Scientist: Which surface of the target does the binder cover?

Colleague: A mostly helical face with adjoining loops, where hydrophobic patches lie among charged side chains. The target is a helix-hairpin-helix DNA-binding motif class 1 domain-containing protein from a marine sediment metagenome, and the binder is a nanobody. All structures and binding effects here are computed, and only experiments could confirm them.

Scientist: I'll number each chain sequentially, without an antibody scheme. The target is: MIGFIKGKLAIKSTEYVLVDVNGVGYQIFISLKTLLSLPKVGNEIIFYTYTYLRDDSLRLYGFLNKEDKKMFENLLQISGIGPKVALAVHSVFNSNEFKEAILNQDVDLIRTIPGVGKKTALRLILELREKLELPELEKITKVEIPDKVLVIMKEAKQALRNLGFKPSEINESLEGFPTEGEQVITIEKFIRYALKNLRGY

The starting nanobody, our first reference, is: EVQLLESGGGLVQPGGSLRLSCAASGRISIIYFMAWFRQAPGKERELVSEITLPGSTNYADSVKGRFTISRDNSKNTLYLQMNSLKPEDTAVYYCNAYAQVGGEADLYWGQGTLVTVSS

Backbone model:
Amino acid sequence: MIGFIKGKLAIKSTEYVLVDVNGVGYQIFISLKTLLSLPKVGNEIIFYTYTYLRDDSLRLYGFLNKEDKKMFENLLQISGIGPKVALAVHSVFNSNEFKEAILNQDVDLIRTIPGVGKKTALRLILELREKLELPELEKITKVEIPDKVLVIMKEAKQALRNLGFKPSEINESLEGFPTEGEQVITIEKFIRYALKNLRGY
Amino acid sequence: EVQLLESGGGLVQPGGSLRLSCAASGRISIIYFMAWFRQAPGKERELVSEITLPGSTNYADSVKGRFTISRDNSKNTLYLQMNSLKPEDTAVYYCNAYAQVGGEADLYWGQGTLVTVSS
């Protein structure tokens, strides 16, 4: 997996750039908003990259920051969302506008994205609301915690997702975890329990 | 095909005002964002301001508080109100749009309008 590419910006086009790394030109697909914000050809640049592998192709998708790469990764996990549509989100919306459209369940606005119909818009709303809420858990530290076990469980699920487990595997691995009783429940206990059930991990 | 036609450029004294317009024409299904770019002689083209489909605006630091972007969706027209103009605002101003035509979205540029700020 190629995590980033650092080099000289050699070519800009409407869909991609070439980054020269010691005589090797890497083709990196980018959003239109990223293209419009790039420095002059010949300057040093760093892209955070996602490696997209299919039967007959390998492509690099590039982002100027980790938050945009994370959103792209989240979009690709949704059935019916390919890289072209996921990049189009970054060209149509800024990060806050897209998050607001998802949280407000604005189907009509989300349908404006090229390649997104009504069913796909509803799926985006349903699935991305959960993923957007997980990062919000880190912000809860400045707010009174209403349910300690729920917060810990959400953090544990996110940690397991970061290790590469699917949501269905994670949910199954946590079945039967004792959430009742007087013991102190920690993120470590959740993760240890889940990993025992995921076998070989 | 989409055509972007800029107007409203000209010569103005420092401290003066101009209003740029950009009319988008063609068989446009949707405009995802519109923006103003400028290019001074010997410089790279730079973003001045943009407005997204939901209506969020962004401005380059050098123009914040002096320039205002707006649009008329019924006419597919973009505006840039430029106040308190300075000699460093002298440039060719380009209209830019990301728009869908016939199911395909692409980036379109106008030919530009010259703004000269000089005494």
């Amino acid at each position: 997996m190629i995590g980033f590419i650092k080099g000289k910006l050699a070519i800009k086009s409407t869909e991609y750039v070439l980054v020269d790394v010691n005589g090797v030109g890497y083709q990196i697909f980018i959003s239109l908003k990223t293209l419009l914000s790039l420095p002059k050809v010949g300057n040093e640049i760093i892209f955070y990259t996602y490696t997209y592998l299919r039967d007959d192709s390998l492509r690099l998708y590039g982002f100027l920051n980790k938050e945009d790469k994370k959103m792209f990764e989240n979009l690709l996990q949704i059935s019916g969302i390919g890289p072209k549509v996921a990049l189009a989100v970054h060209s149509v919306f800024n990060s806050n506008e897209f998050k607001e459209a998802i949280l407000n369940q604005d189907v009509d606005l989300i349908r404006t994205i090229p390649g997104v119909g009504k069913k796909t818009a509803l799926r985006l709303i349903l699935e991305l609301r959960e993923k957007l809420e997980l990062p919000e858990l880190e912000k809860i530290t400045k707010v009174e915690i209403p349910d300690k076990v729920l917060v810990i469980m959400k953090e544990a699920k996110q940690a397991l997702r970061n290790l590469g487990f699917k949501p269905s595997e994670i949910n199954e691995s946590l079945e039967g975890f004792p959430t009742e009783g007087e013991q102190v429940i920690t993120i470590e206990k959740f993760i240890r329990y889940a990993l025992k059930n995921l076998r070989g991990y | 095909e989409v055509q972007l036609l800029e107007s409203g450029g000209g010569l103005v004294q420092p401290g003066g005002s101009l209003r740029l317009s950009c009319a988008a024409s063609g068989r446009i299904s949707i405009i995802y964002f519109m923006a103003w770019f400028r290019q001074a002689p010997g410089k790279e083209r730079e973003l001045v301001s943009e407005i997204t489909l939901p209506g969020s605006t962004n401005y380059a630091d050098s123009v914040k508080g002096r320039f205002t972007i707006s649009r008329d969706n019924s006419k597919n027209t973009l505006y840039l109100q430029m106040n308190s103009l300075k000699p460093e605002d002298t440039a060719v101003y380009y209209c830019n749009a990301y728009a869908q035509v016939g199911g395909e979205a692409d980036l379109y540029w106008g030919q530009g309008t010259l703004v000269t700020v000089s005494s």

In its CDR2, S56 hydrogen-bonds to target E97. What does S56I do?

Colleague: It is predicted to impair binding. The mutant has no reliable placement on the target, so its contacts are unknown. Isoleucine cannot donate a side-chain hydrogen bond, which probably matters beside a carboxylate.

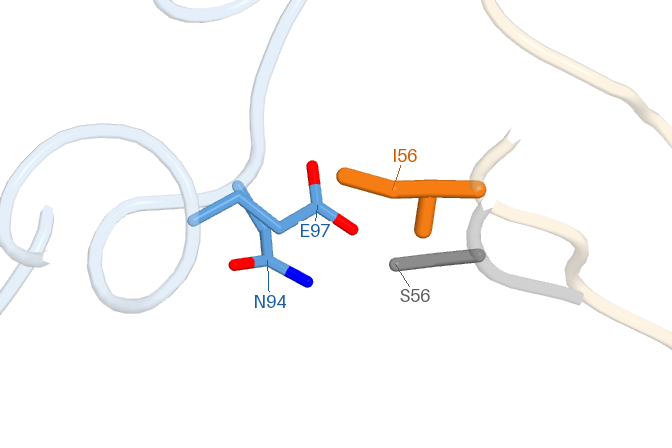
Binder S56I near target N94 and E97, with the old side chain gray, the new one orange and target residues blue. Only one of the repeated predictions is pictured each time, with dashes for its possible hydrogen bonds; the description keeps to bonds found in a majority of the models.

Scientist: What about Y32I with L107Y? In CDR1, Y32 rests against target V92, T112 and P114 and hydrogen-bonds to the T112 backbone. In CDR3, L107 meets target L32 and L36.

Colleague: The pair underperforms in silico, and its position is uncertain. Isoleucine lacks tyrosine's reach and hydroxyl, while a tyrosine might crowd the target's leucines. Either could be responsible.

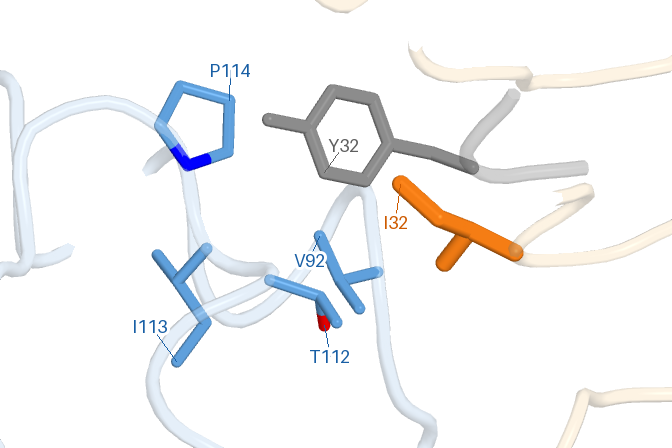
Binder Y32I with target V92, T112, I113 and P114.

Scientist: And Y32I with I30F, replacing a CDR1 neighbor that touches target T112?

Colleague: That is computed to be unfavorable, again without a dependable complex. Y32I is common to both mutants, which suggests the tyrosine matters, though neither isolates it.

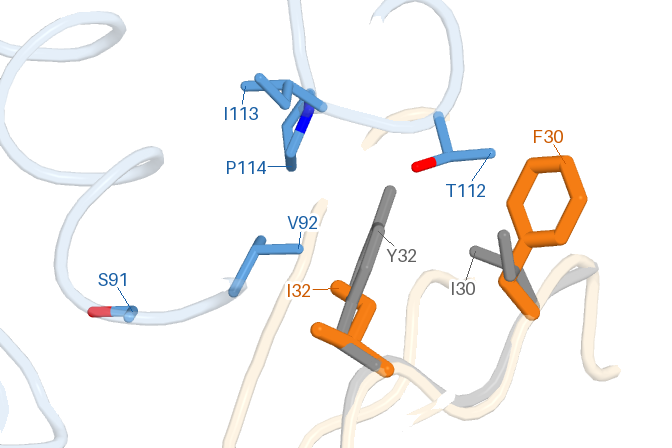
Binder Y32I and I30F, overlaid on the reference pose, with target S91, V92, T112, I113 and P114.

Scientist: Suppose S56N accompanies Y98W. The serine bonds to target E97, and Y98 in CDR3 lies against target L32 and S91.

Colleague: This mutant is predicted to bind more weakly, with no trustworthy geometry. Asparagine can still donate hydrogen bonds, but both replacements are larger and may fit poorly.

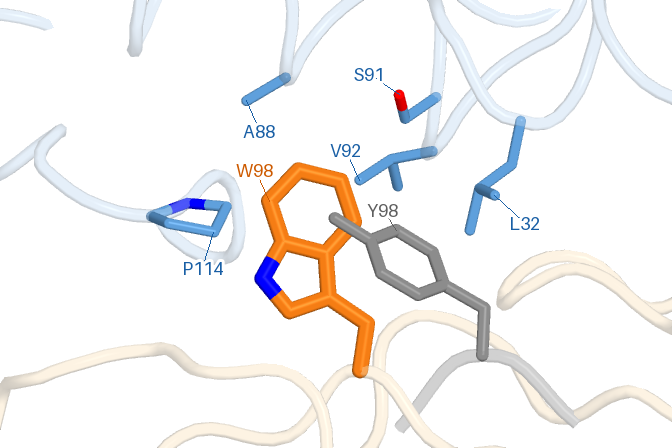
Binder Y98W with target L32, A88, S91, V92 and P114.

Scientist: How does L53N with A105S fare? L53 in CDR2 contacts target L109 and T112, while A105 in CDR3 just grazes target P114.

Colleague: It is expected to reduce affinity. No clear binding mode emerges, but both substitutions put polar groups near nonpolar surface, a plausible cost.

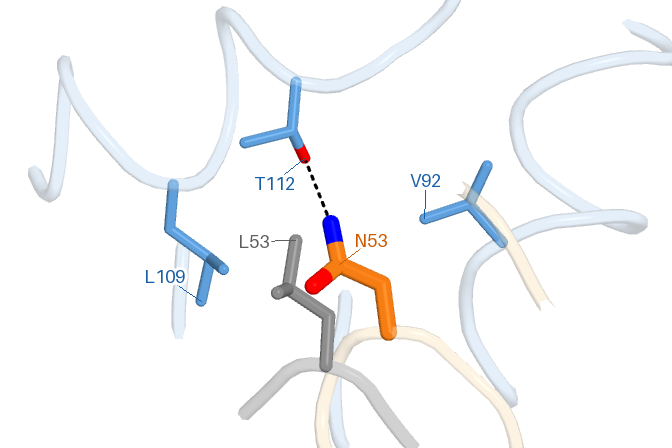
Binder L53N with target V92, L109 and T112.

Scientist: Consider L53Y with P54E. Beside that same leucine, P54 touches target F93, E97 and L109.

Colleague: The combination underperforms in silico and cannot be placed with confidence. Glutamate might repel target E97, or tyrosine might be too bulky. We still have the starting design as our reference.

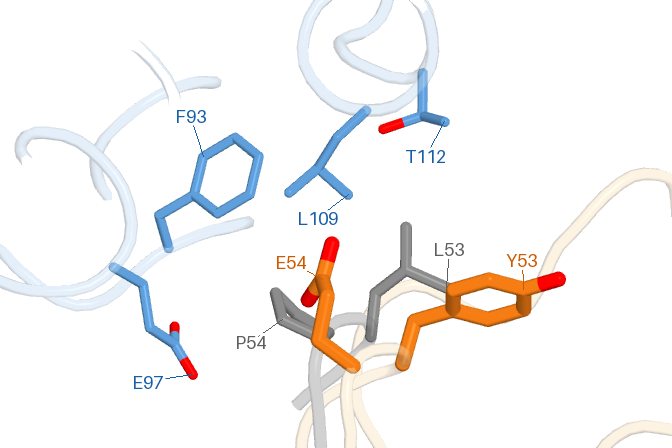
Binder P54E and L53Y, overlaid on the reference pose, with target F93, E97, L109 and T112.

Scientist: What happens with T52R and Q100N? T52 in CDR2 hydrogen-bonds to target E97, and Q100 in CDR3 has no consistent contact.

Colleague: Together they are predicted to improve binding, and both enter the reference. R52 lies along target K33 and E97 and hydrogen-bonds to the backbone of target S91 and V92. That reach may outweigh the like charge of K33, which also loses contact with binder F33. N100 still has no steady partner, so arginine is the likelier contributor, though it isn't isolated.

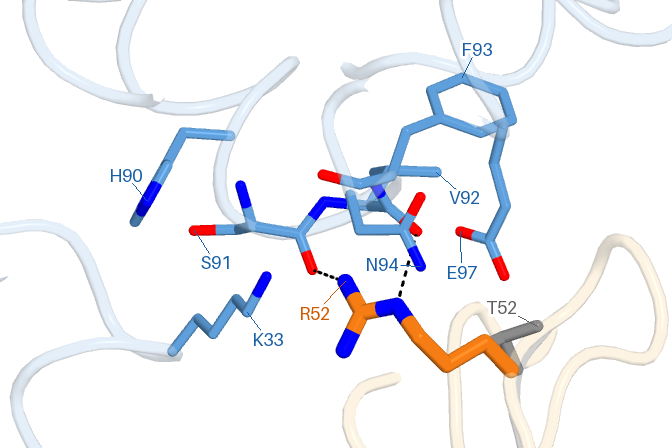
Binder T52R with target K33, H90, S91, V92, F93, N94 and E97.

Scientist: Take L53I with P54L, where the old residues cover target L109 and T112, and F93, E97 and L109, respectively.

Colleague: The mutant is predicted to bind more tightly and becomes the reference. I53 trades T112 for F93, and L54 keeps proline's partners. Binder R52 also reaches target F93, and binder S56 bonds to target N94. Branched hydrocarbons may suit this hydrophobic patch, and removing proline may let the loop adjust.

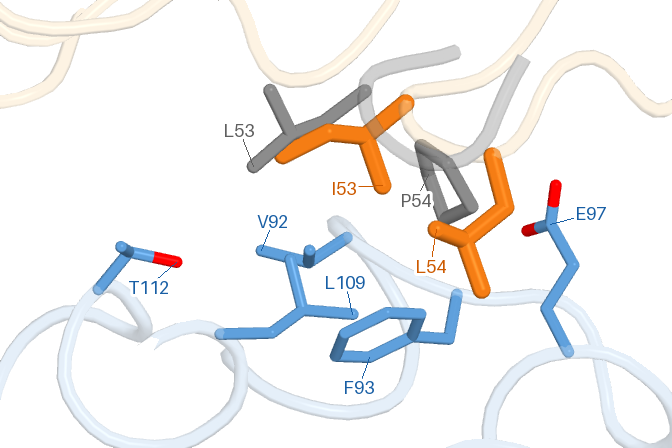
Binder P54L and L53I with target V92, F93, E97, L109 and T112.

Scientist: What about R52L alone? The arginine touches target K33, F93 and E97 and bonds to the S91 and V92 backbone.

Colleague: It is expected to enhance affinity, so it carries forward. L52 sits against target K33, N94 and E97. Arginine's hydrogen bonds go, but the binder backbone at L54 and G55 now bonds to E97, and binder I53 reaches target V92. Leucine probably preserves useful packing while removing the repulsion with K33.

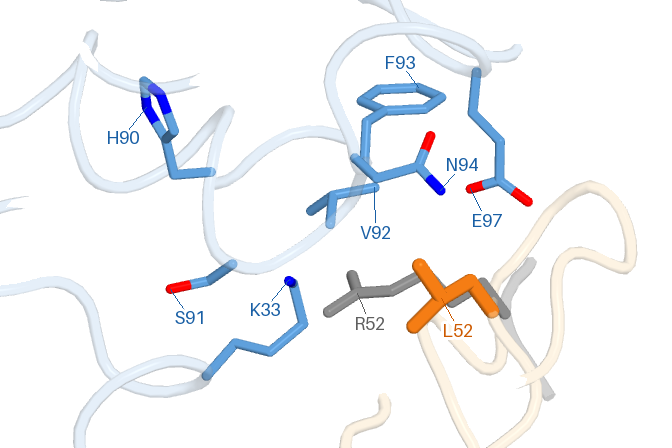
Binder R52L with target K33, H90, S91, V92, F93, N94 and E97.

Scientist: And E50Y with N100V? At this stage, E50 in CDR2 only brushes target K33, and N100 only brushes target T112.

Colleague: They are computed to be unfavorable, and neither is kept. Y50 leans on K33, V100 finds no steady partner, and binder L52 gains target F93. However, the backbone bonds from binder L54 and G55 to target E97 disappear. That loss, or removing a negative charge near K33, could explain it.

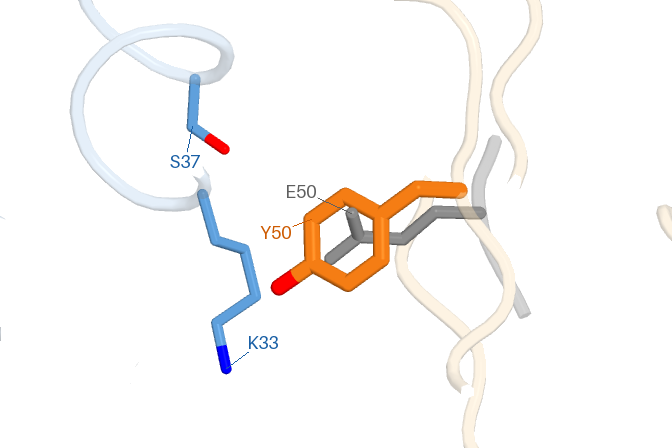
Binder E50Y with target K33 and S37.

Scientist: How about F33I with A105L? F33 in CDR1 contacts target K33 and L36, while A105 hardly reaches target P114.

Colleague: This mutant outperforms the reference in silico and replaces it. I33 keeps only K33, but L105 spans target A88, V92 and P114. Binder Y32 leaves P114, gaining hydrogen bonds to target T112 and the I113 backbone, plus contact with I113. Binder I53 loses target V92 and F93. Leucine plausibly fills nonpolar space that alanine leaves empty, although the substitutions aren't separated.

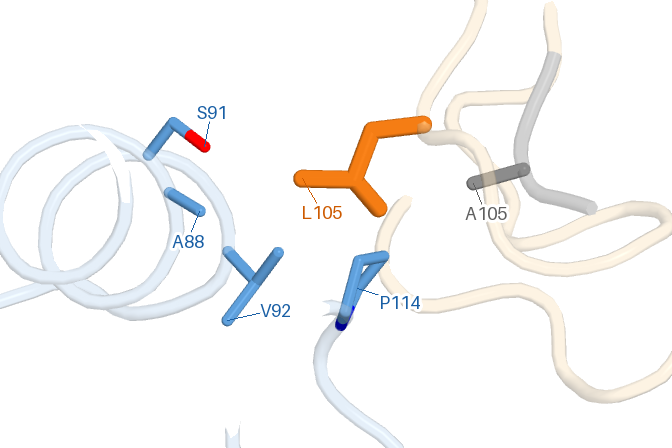
Binder A105L with target A88, S91, V92 and P114.

Scientist: What do I33N and L52H do? I33 touches target K33, and L52 now rests on target N94 and E97.

Colleague: They are predicted to impair binding. H52 touches target F93 and bonds to E97 and the V92 backbone, but N33 has no steady contact. Despite some added packing elsewhere, binder Y32 loses target I113, and binder E50 loses the salt bridge it makes with K33 in the reference. The new hydrogen bonds apparently don't compensate.

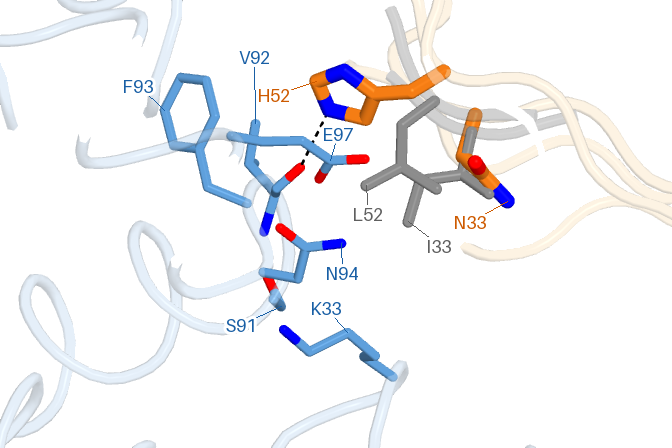
Binder L52H and I33N with target K33, S91, V92, F93, N94 and E97.

Scientist: Suppose those two positions, with the same contacts, return to their starting residues through I33F and L52T.

Colleague: That underperforms by a wide margin in silico. F33 regains target L36, T52 bonds to target E97, and binder Y98 picks up target L32. Meanwhile, binder Y32 loses target I113, and framework E44 loses its salt bridge to target K40. Restoring local contacts seems to unsettle the wider interface.

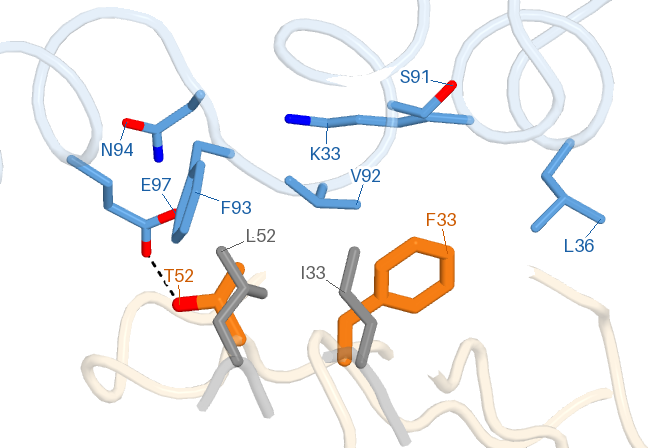
Binder I33F and L52T with target K33, L36, S91, V92, F93, N94 and E97.

Scientist: What if L52T, changing the side chain against target N94 and E97, comes with D106T? D106 in CDR3 skims target L32.

Colleague: It is expected to reduce affinity sharply. T52 again bonds to E97, and T106 has no steady contact. Binder Y98 gains target L32, but binder Y32 stops packing against target I113, framework F37 leaves target L36, and the salt bridge between binder E50 and target K33 breaks. Both large predicted losses share L52T, suggesting threonine is too small here, though neither isolates it.

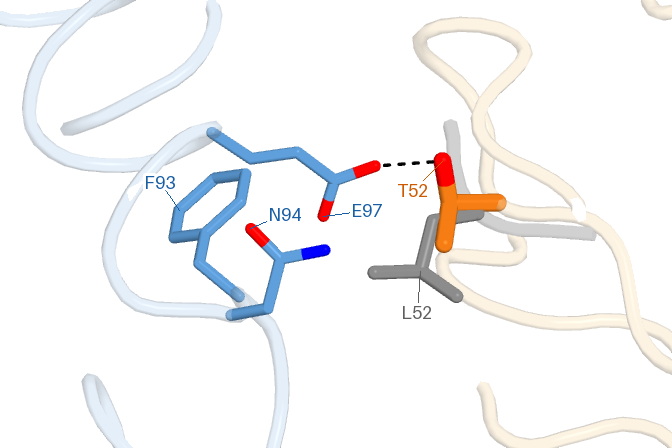
Binder L52T with target F93, N94 and E97.

Scientist: And Y98H? In the reference, Y98 touches target K33, S91 and V92 and hydrogen-bonds to S91.

Colleague: The mutant is predicted to bind more weakly. H98 shifts to target L32 and L36 and bonds to the S91 backbone. Binder I33 trades target K33 for V92, and binder L105 gains L32. Binder Y32 no longer packs against target I113, and binder E44 loses its bridge to target K40. The shorter ring probably cannot hold tyrosine's arrangement.

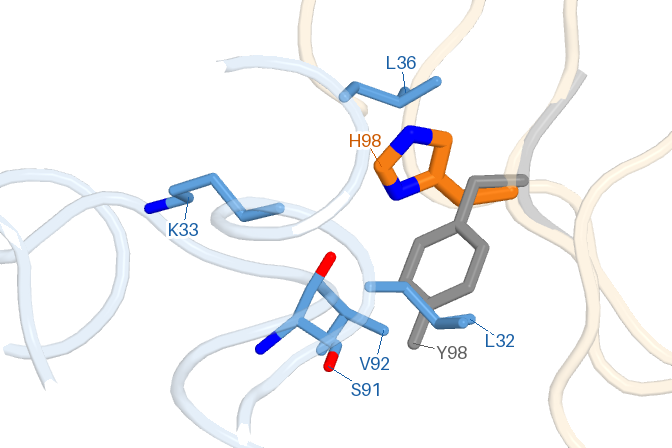
Binder Y98H with target L32, K33, L36, S91 and V92.

Scientist: Which design comes out best overall?

Colleague: The one carrying F33I, T52L, L53I, P54L, Q100N and A105L. It is predicted to bind much more tightly than the start, with a confidently modelled interface. Its sequence is: EVQLLESGGGLVQPGGSLRLSCAASGRISIIYIMAWFRQAPGKERELVSEILILGSTNYADSVKGRFTISRDNSKNTLYLQMNSLKPEDTAVYYCNAYANVGGELDLYWGQGTLVTVSS

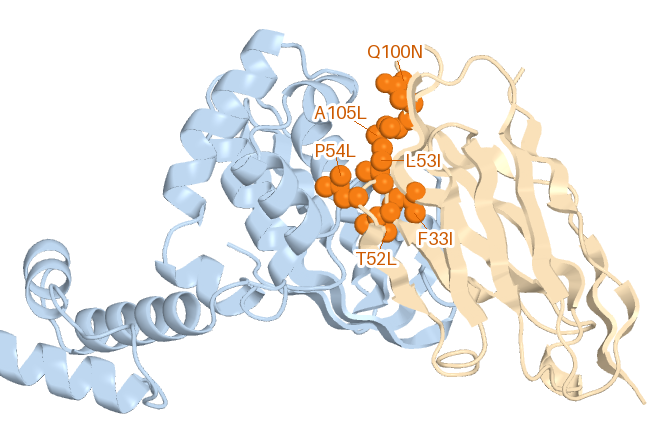
The final complex, with the target pale blue, the binder pale orange and side chains that differ from the start as orange spheres.

Scientist: So what does this target want from a binder?

Colleague: The predictions favor aliphatic side chains at binder positions 52 to 54, with L52 against target N94 and E97, and I53 and L54 against L109. Target E97 takes hydrogen bonds from the loop's backbone and from binder S56. They also favor binder L105 over target A88, V92 and P114, and tyrosines at binder 32 and 98, which combine packing with hydrogen bonds to target T112, I113 and S91.

Binder F37, L107 and W109 cover target L36. The acidic E44 and E50 pair with target K40 and K33, and binder I33 also rests on K33.

The predictions argue against isoleucine at binder 56, histidine at 98, and arginine in place of leucine at 52. Threonine at 52, polar residues at 53 or 54, and replacing Y32 also look best avoided, though that evidence comes from paired substitutions.